# Side-chain chemistry at a helical site on pimeloyl-CoA dehydrogenase

The site on the small subunit of pimeloyl-CoA dehydrogenase from Pseudomonadota posed a mixed chemical problem. Its helices presented leucine, valine and methionine among serines and charged groups, so a binder had to cover nonpolar surface while accommodating polar neighbors. The starting design was a 72-residue minibinder that met this surface with two helices.

Target sequence: MDFQLSEEQTLLADSVESWLQDKYDFERWRKLVKTDLGYAQENWKTMADLGWLAIPLPEEAGGLGGGAVDAMLLAERFGRHMVAEPYFSTVILGAGLIQAAGDDRQKAEWLPAIAEGKAKWAFAHAEHGSRFALNETRAKATKTGDGWTLSGKKIVVWDAASADKLIVLARSAGGDTDAKGLGLFVVDASGAGVARHDYRTVDNRRASDIQLDHAPVLAVLGDPANAMPAVEAVIDQAIAYMASEAVGAMAALHETTLAYAKTRKQFGRPIGDFQVIQHRLVDMMMQVESARSLALLSALKAAAEPKDRAKAAAAAKVQLGRSGRFVGQQAVQIHGGMGMTDELNVGHYMKRLMMLDTTFGNADFHQRRFAALSD

Starting binder: MSAREELVEKRLRFAPLMFEFWEELRLRRERRDDDDDDDDDEDFRELRERFVEVKREFRQFVAEFILRLLAS

Predicted starting complex, target first:
């Protein structure tokens, strides 16, 4: 498989990195994640003005018509700088589900506002006890005349406190664990019957648990009883995005660790002079490059046939979990007692990599998924 | 050729073999539970030997790359 970035993709990547280096350094990040919002509205508006929210959206909806590879370029740079703005939840998940499952009217109504930075979305799917199994969904959609209401509980809804609308995975038919009978239902995030319990995750992101009590449904995306093909496609695309985000975080962590090794002295010389440290830095880079390779594969396969797409996504997720753990642990160990302090970026990168591992299934889950798809 | 350009070139050669080895190794480990297929074992051994050699070459490049960065 031969792959080269276009001239336009190279310019995009460089432009994104340049802005982040200038406006999104570690000290700025450290201050903004401590605010109540956890990110900066000014940054969100700037990302919209620079066209970054529009990149993966279709041209007919005000987007730039980019694909998974273009999103990968952003994801890597966002990971390098631990970008906290809700790009993943709004653009990758929200707009992704609208594109995959919405009709032409819904796309025309909602995608332009996302591209312009005027609307934020979140995807509510996880439930207590389901772990990573999407089919274990007990939230219920009940038909009420011409419409629907939702009742149930969702957990770890990324960026729900910032969202104008939630897309909720809920059961309209069948038993509580059936593979079929699930739909995608849109609700007002601040509407009747929607209660949030907001919190910070260990990596300084924002999530909520959501209690739904006969919440009115604003719209259904696609078939109310057969949403899983669209959901699985968007999750695999999200995995490709997360794999590149993890590569960015690991690469930055490796660079920080290398810089530390050049300046930290033990036994009268920089620790980078000792072969044991050199070997660890080499092994860390081998992990980064392995993860980068599979992240690229998953982006290239994002629009492939479902089996090929899913196998590439599973492989990328296994690799990012294993590589992220290795690179994170080595970086903290090499930094020694300072490695987990709030004042150094090292521990923050490690926590972000831990959270990326567990989002939409950890390495063990995707190893089993890959094996099942290979039969 | 700059160090960055050389890294990009080596990365592009490494990635396709990582894909092949990852899929083949995982398929054999997760599905196969017998030893009756000698032809598959030889093909897998040849793939593994190719991958080990390419990985060794890439690791040698990475080691030289890291040493240059530490010295600068």
């Amino acid at each position: 498989m031969d792959f080269q970035l276009s001239e336009e993709q190279t310019l995009l990547a460089d432009s994104v990195e340049s802005w982040l280096q200038d406006k999104y350094d570690f000290e700025r990040w450290r201050k903004l994640v401590k605010t109540d919002l956890g990110y900066a509205q000014e940054n969100w508006k700037t990302m919209a003005d620079l066209g970054w929210l529009a990149i993966p959206l279709p041209e007919e909806a005000g987007g730039l018509g980019g694909g998974a590879v273009d999103a990968m370029l952003l994801a890597e740079r966002f990971g390098r700088h631990m970008v906290a703005e809700p790009y993943f939840s709004t653009v990758i998940l929200g707009a992704g589900l609208i594109q995959a499952a919405g009709d032409d009217r819904q796309k025309a109504e909602w995608l332009p506002a996302i591209a312009e930075g005027k609307a934020k979305w979140a995807f509510a799917h996880a439930e207590h006890g389901s772990r990573f199994a999407l089919n274990e969904t007990r939230a219920k959609a009940t038909k009420t005349g011409d419409g629907w209401t939702l009742s149930g509980k969702k957990i770890v809804v990324w960026d729900a406190a910032s969202a104008d609308k939630l897309i909720v995975l809920a059961r309209s038919a069948g038993g509580d664990t059936d593979a079929k009978g699930l739909g995608l239902f849109v609700v007002d995030a601040s509407g009747a019957g929607v209660a949030r319990h907001d919190y910070r995750t260990v990596d300084n992101r924002r999530a909520s648990d959501i209690q739904l009590d006969h919440a009115p449904v604003l719209a259904v995306l696609g078939d109310p009883a057969n949403a899983m093909p669209a959901v699985e496609a968007v999750i695999d695309q999200a995995i490709a995005y997360m794999a590149s985000e993890a590569v960015g975080a690991m690469a930055a962590l490796h660079e920080t660790t290398l810089a530390y090794a050049k300046t930290r002295k033990q036994f009268g010389r920089p620790i980078g002079d000792f072969q044991v440290i050199q070997h660890r830095l080499v092994d860390m880079m081998m992990q980064v490059e392995s993860a980068r390779s599979l992240a690229l594969l998953s982006a290239l396969k994002a629009a492939a046939e479902p089996k090929d797409r899913a196998k590439a996504a599973a492989a990328a997720k296994v690799q990012l979990g294993r590589s992220g753990r290795f690179v994170g642990q080595q970086a903290v160990q090499i930094h020694g007692g300072m490695g987990m302090t709030d004042e150094l970026n090292v521990g923050h990168y490690m926590k972000r990599l831990m959270m990326l591992d567990t989002t939409f299934g950890n390495a063990d889950f995707h190893q089993r998924r890959f094996a099942a798809l290979s039969d | 050729m700059s160090a960055r350009e050389e890294l990009v070139e080596k990365r592009l050669r490494f990635a396709p073999l990582m894909f092949e080895f990852w899929e083949e190794l995982r398929l054999r480990r997760e599905r196969r539970d017998d030893d009756d297929d000698d032809d598959d074992d030889e093909d897998f051994r040849e793939l593994r030997e190719r991958f080990v050699e390419v990985k060794r070459e890439f690791r040698q490049f990475v080691a030289e790359f890291i040493l240059r960065l530490l010295a600068s």

All structures and binding outcomes described here were computational predictions, not measurements. Each mutant was built from, and compared with, the best design so far, termed the reference. Below, F3 and residues numbered above 250 belong to the target, and all others to the binder.

## The methionine surface and the serine patch

The first mutant combined R31->T, at a helix 1 position with no stable target contact, and F65->I, where the helix 2 phenylalanine lay against M285. The modelled interface was essentially unchanged, and neither edit was retained. T31 also made no contact and I65 only grazed M285, suggesting that full coverage from this position was dispensable.

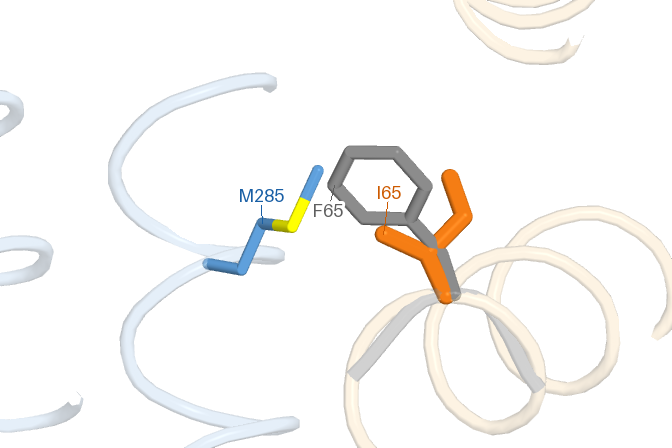
Binder edit F65->I beside target M285, with the old side chain gray, the new one orange and target residues blue. In every panel, a dashed line is a polar contact in that particular model; the discussion ignores those that don't recur across predictions.

K55->Y and R68->E came next, both on helix 2, where K55 had rested on M286 and R68 had no persistent partner. The calculation favored this mutant, which became the reference. Y55 still touched M286, and E68 remained free. An aromatic ring may cover methionine better than lysine does, but the unchanged contacts could not assign the gain to either edit.

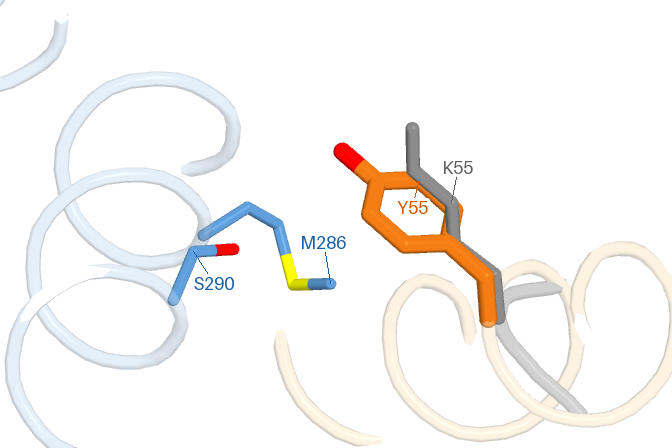
Binder edit K55->Y near target M286 and S290.

F19->Y was paired with R59->L. On helix 1, F19 had contacted S293, L296 and L297, while R59 on helix 2 had lain across V282 and M286 and formed a salt bridge with D283. The pair was strongly disfavored and was dropped. The binder could no longer be placed reliably, so its contacts were unknown. A hydroxyl among leucines and the removal of a salt bridge were both plausible causes.

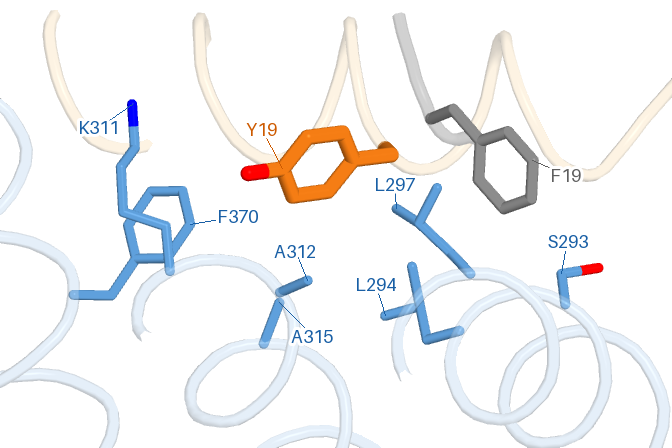
Binder edit F19->Y amid target S293, L294, L297 and F370.

Another mutant carried R59->K together with M18->H, replacing a helix 1 methionine that touched S290, S293 and L294. The modelled interface improved, and both edits were carried forward. K59 preserved the arginine's packing and its bridge to D283, while H18 stayed against S290 and L294 and hydrogen-bonded to S293. Histidine may have suited this partly polar patch, although its effect was not isolated.

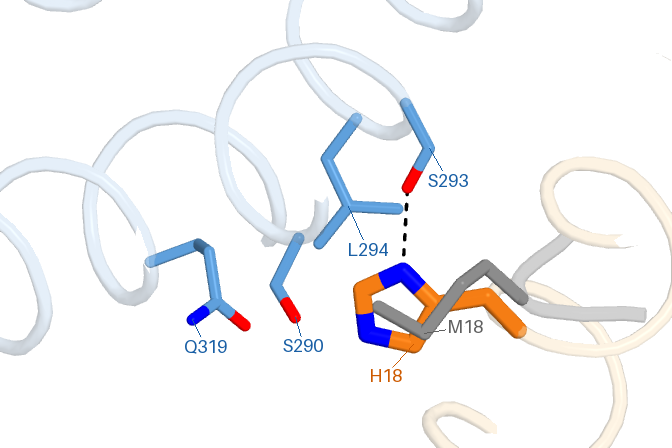
Binder edit M18->H with target S290, S293, L294 and Q319.

A15->V and V62->N altered a helix 1 alanine touching F3 and S293 and a helix 2 valine seated on V282, M285 and M286. A large deterioration followed in the model, and the reference stood. V15 kept the alanine's partners, whereas N62 retained only M285. Placing an amide on nonpolar surface was probably costly, though crowding at position 15 could not be excluded.

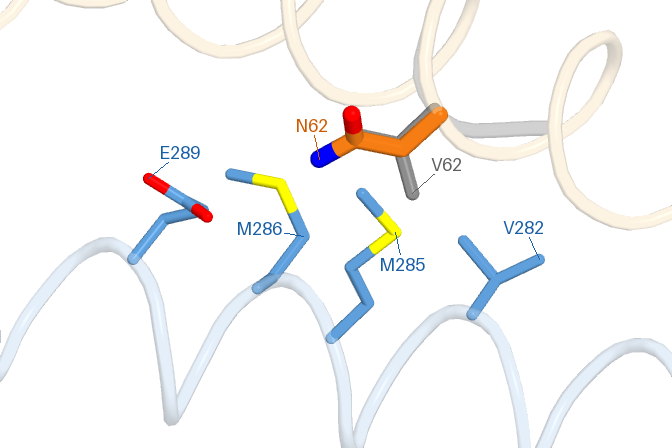
Binder edit V62->N facing target V282, M285 and M286.

Along helix 2, F51->Y changed a residue with no lasting target contact, and I66->V shortened one that reached L258, V282 and M285. This combination was disfavored and set aside. Y51 found no partner and V66 held only V282, suggesting that isoleucine's extra carbon helped span the hydrophobic patch. H18 also exchanged its hydrogen bond to S293 for one to Q319.

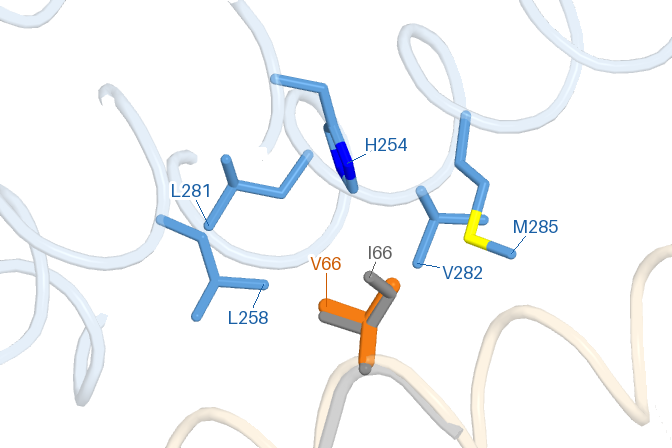
Binder edit I66->V near target L258, V282 and M285.

## Around R322 and the helix 1 groove

The single edit R26->E reversed the charge of a helix 1 residue that had touched F370 and lain close to the positive R322. It was favored by the calculation and entered the reference. E26 kept the F370 contact, formed a salt bridge with R322 and hydrogen-bonded to Q367. Turning repulsion into attraction was the likely source of the gain.

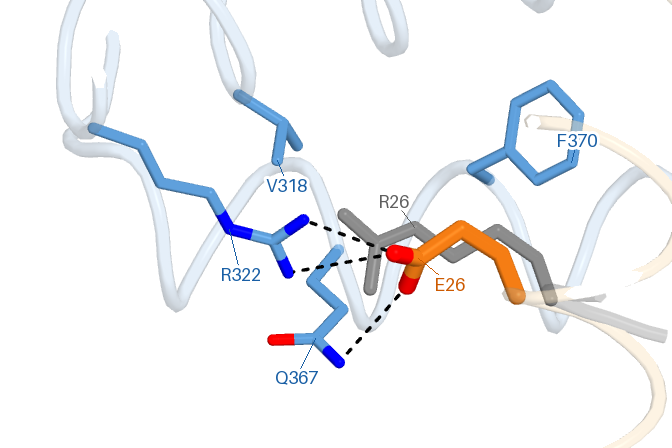
Binder edit R26->E beside target R322, Q367 and F370.

P16->L and W22->H were then tested on helix 1. P16 had touched F3, while W22 had nestled among L294, A315, V318 and F370 and hydrogen-bonded to Q319. The modelled interface deteriorated sharply, and both edits were discarded. L16 still met F3, but H22 contacted only L294. The smaller ring probably left much of the tryptophan's pocket empty.

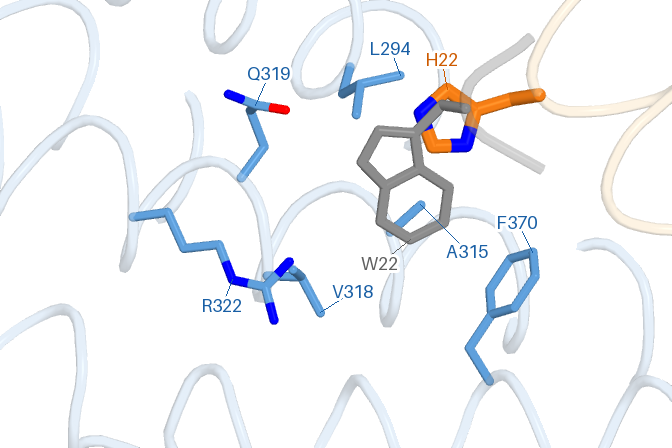
Binder edit W22->H among target L294, A315, V318, Q319 and F370.

On the same helix, F14->S removed a ring lying over S290 and S293, and F19->W enlarged one that now touched L294, L297 and F370. The calculation disfavored the pair, so it was not adopted. S14 lost contact with the target. W19 kept the leucines but not F370, and hydrogen-bonded to the side chain and backbone of S293. These bonds apparently did not offset the lost packing.

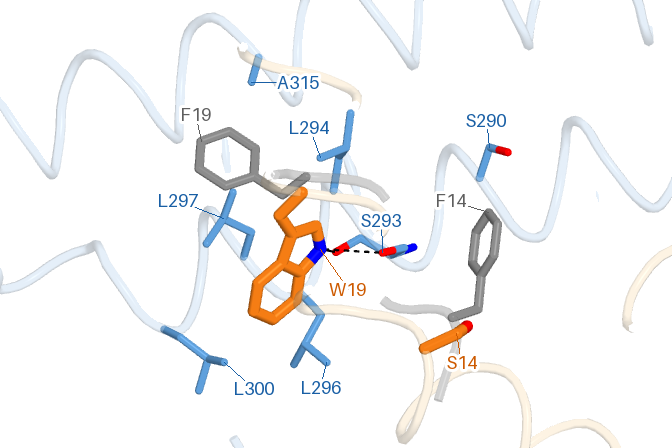
Binder edits F19->W and F14->S near target S290, S293, L294 and L297.

## Charged and nonpolar contacts on both helices

E26->R reversed the residue paired with R322, and F58->L replaced a helix 2 ring resting on M286 and E289. The modelled interface deteriorated, leaving the reference in place. R26 again faced a like charge, L58 touched only M286, and W22 lost its bond to Q319. Renewed repulsion fitted the earlier result at position 26, although the smaller residue at 58 may have contributed.

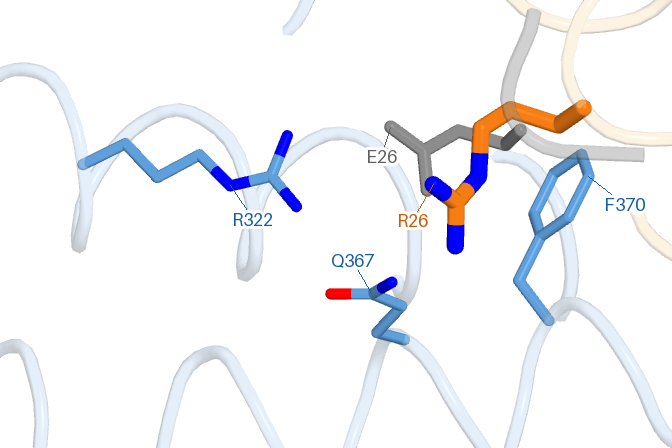
Binder edit E26->R with target R322, Q367 and F370.

The same glutamate was changed by E26->W, alongside L70->Q near the end of helix 2, where leucine had contacted L258, G272 and L281. This mutant was heavily disfavored and went no further. W26 lay against Q367 and F370 without a salt bridge, and Q70 traded the leucine's packing for a hydrogen bond to the L258 backbone. Both substitutions plausibly matched their surroundings less well.

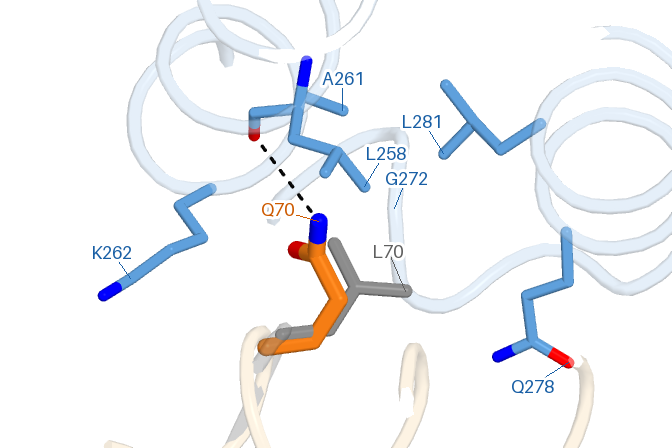
Binder edit L70->Q near target L258, G272 and L281.

F19->L and F58->H replaced the phenylalanines facing L294, L297 and F370 on one side and M286 and E289 on the other. The model showed a severe deterioration, and neither edit was kept. L19 retained the leucines but lost F370, while H58 kept its neighbors and added a hydrogen bond to E289. These modest changes did not readily explain so large a decline.

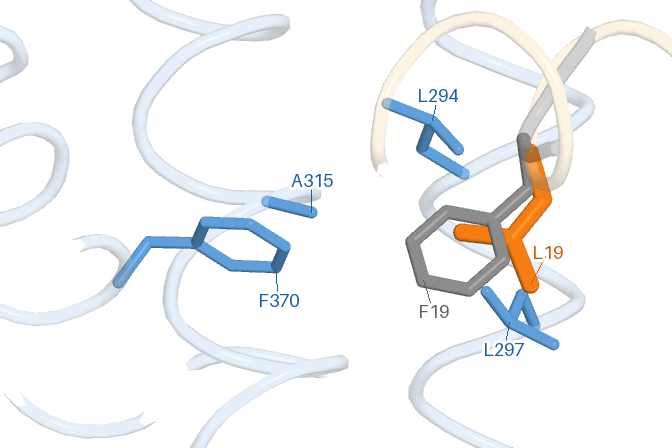
Binder edit F19->L beside target L294, L297 and F370.

F14->K, made alone, replaced the ring covering S290 and S293. The calculation strongly disfavored it, and the phenylalanine stayed. K14 hydrogen-bonded to S293 but lost the packing, and distant S72 lost a backbone hydrogen bond to K262. As with serine at this position, a polar side chain appeared a poor substitute for a broad nonpolar face.

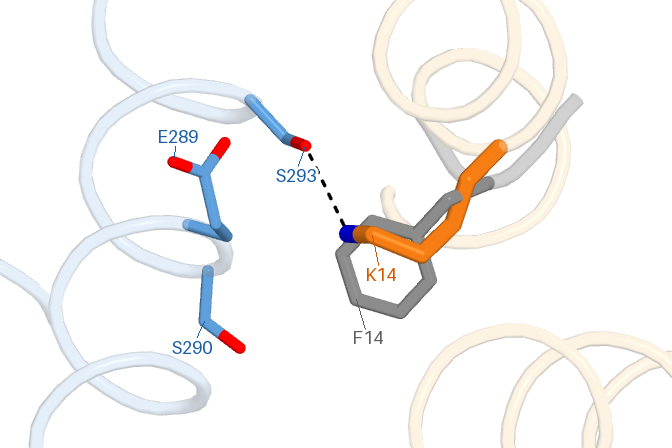
Binder edit F14->K with target E289, S290 and S293.

F19->V and V62->A shrank the residue touching L294, L297 and F370 and the one touching V282, M285 and M286. The modelled interface improved, making this mutant the reference. V19 gave up F370, kept both leucines and gained F3 and S293, while A62 touched only M285. Smaller side chains may have let the helices seat differently, though neither edit was tested alone. Because N62 had lost the same contacts as A62, its polarity or its companion edit better explained that earlier decline.

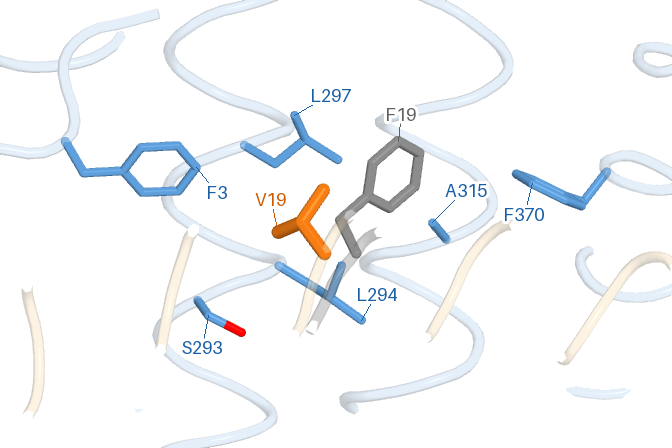
Binder edit F19->V among target F3, S293, L294, L297 and F370.

## The resulting interface

The best design overall carried M18->H, F19->V, R26->E, K55->Y, R59->K, V62->A and R68->E. The calculation favored it by a wide margin over the start and modelled its interface confidently.

Final binder: MSAREELVEKRLRFAPLHVEFWEELELRRERRDDDDDDDDDEDFRELRERFVEVYREFKQFAAEFILELLAS

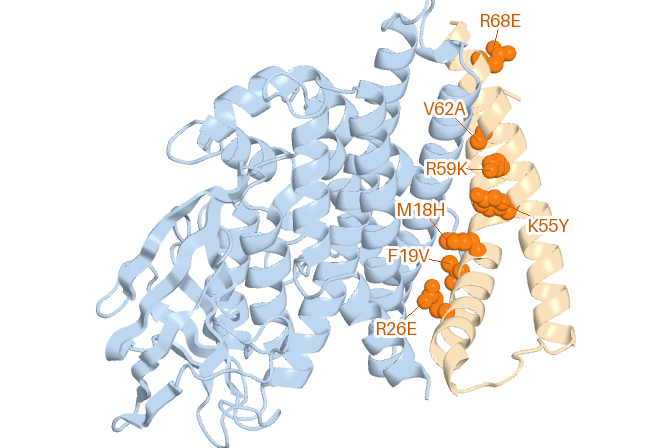
The final complex, with the target pale blue, the binder pale orange and side chains differing from the start shown as orange spheres.

The clearest preferences in the predictions, each supported by a single edit, were an acidic residue at binder position 26 opposite target R322 and phenylalanine rather than lysine at 14, over S290. Paired edits suggested that W22 should fill the pocket bounded by L294, A315, V318 and F370, while F58, I66 and L70 should cover the largely nonpolar surface from M286 to L258. Favored designs also had histidine at 18 beside S293, tyrosine at 55 on M286, a positive charge at 59 facing D283, and small nonpolar residues together at 19 and 62. The predictions argued against a positive charge at 26, against shrinking W22 or I66, and against polar replacements at 14, 58, 62 or 70, even where these offered a new hydrogen bond.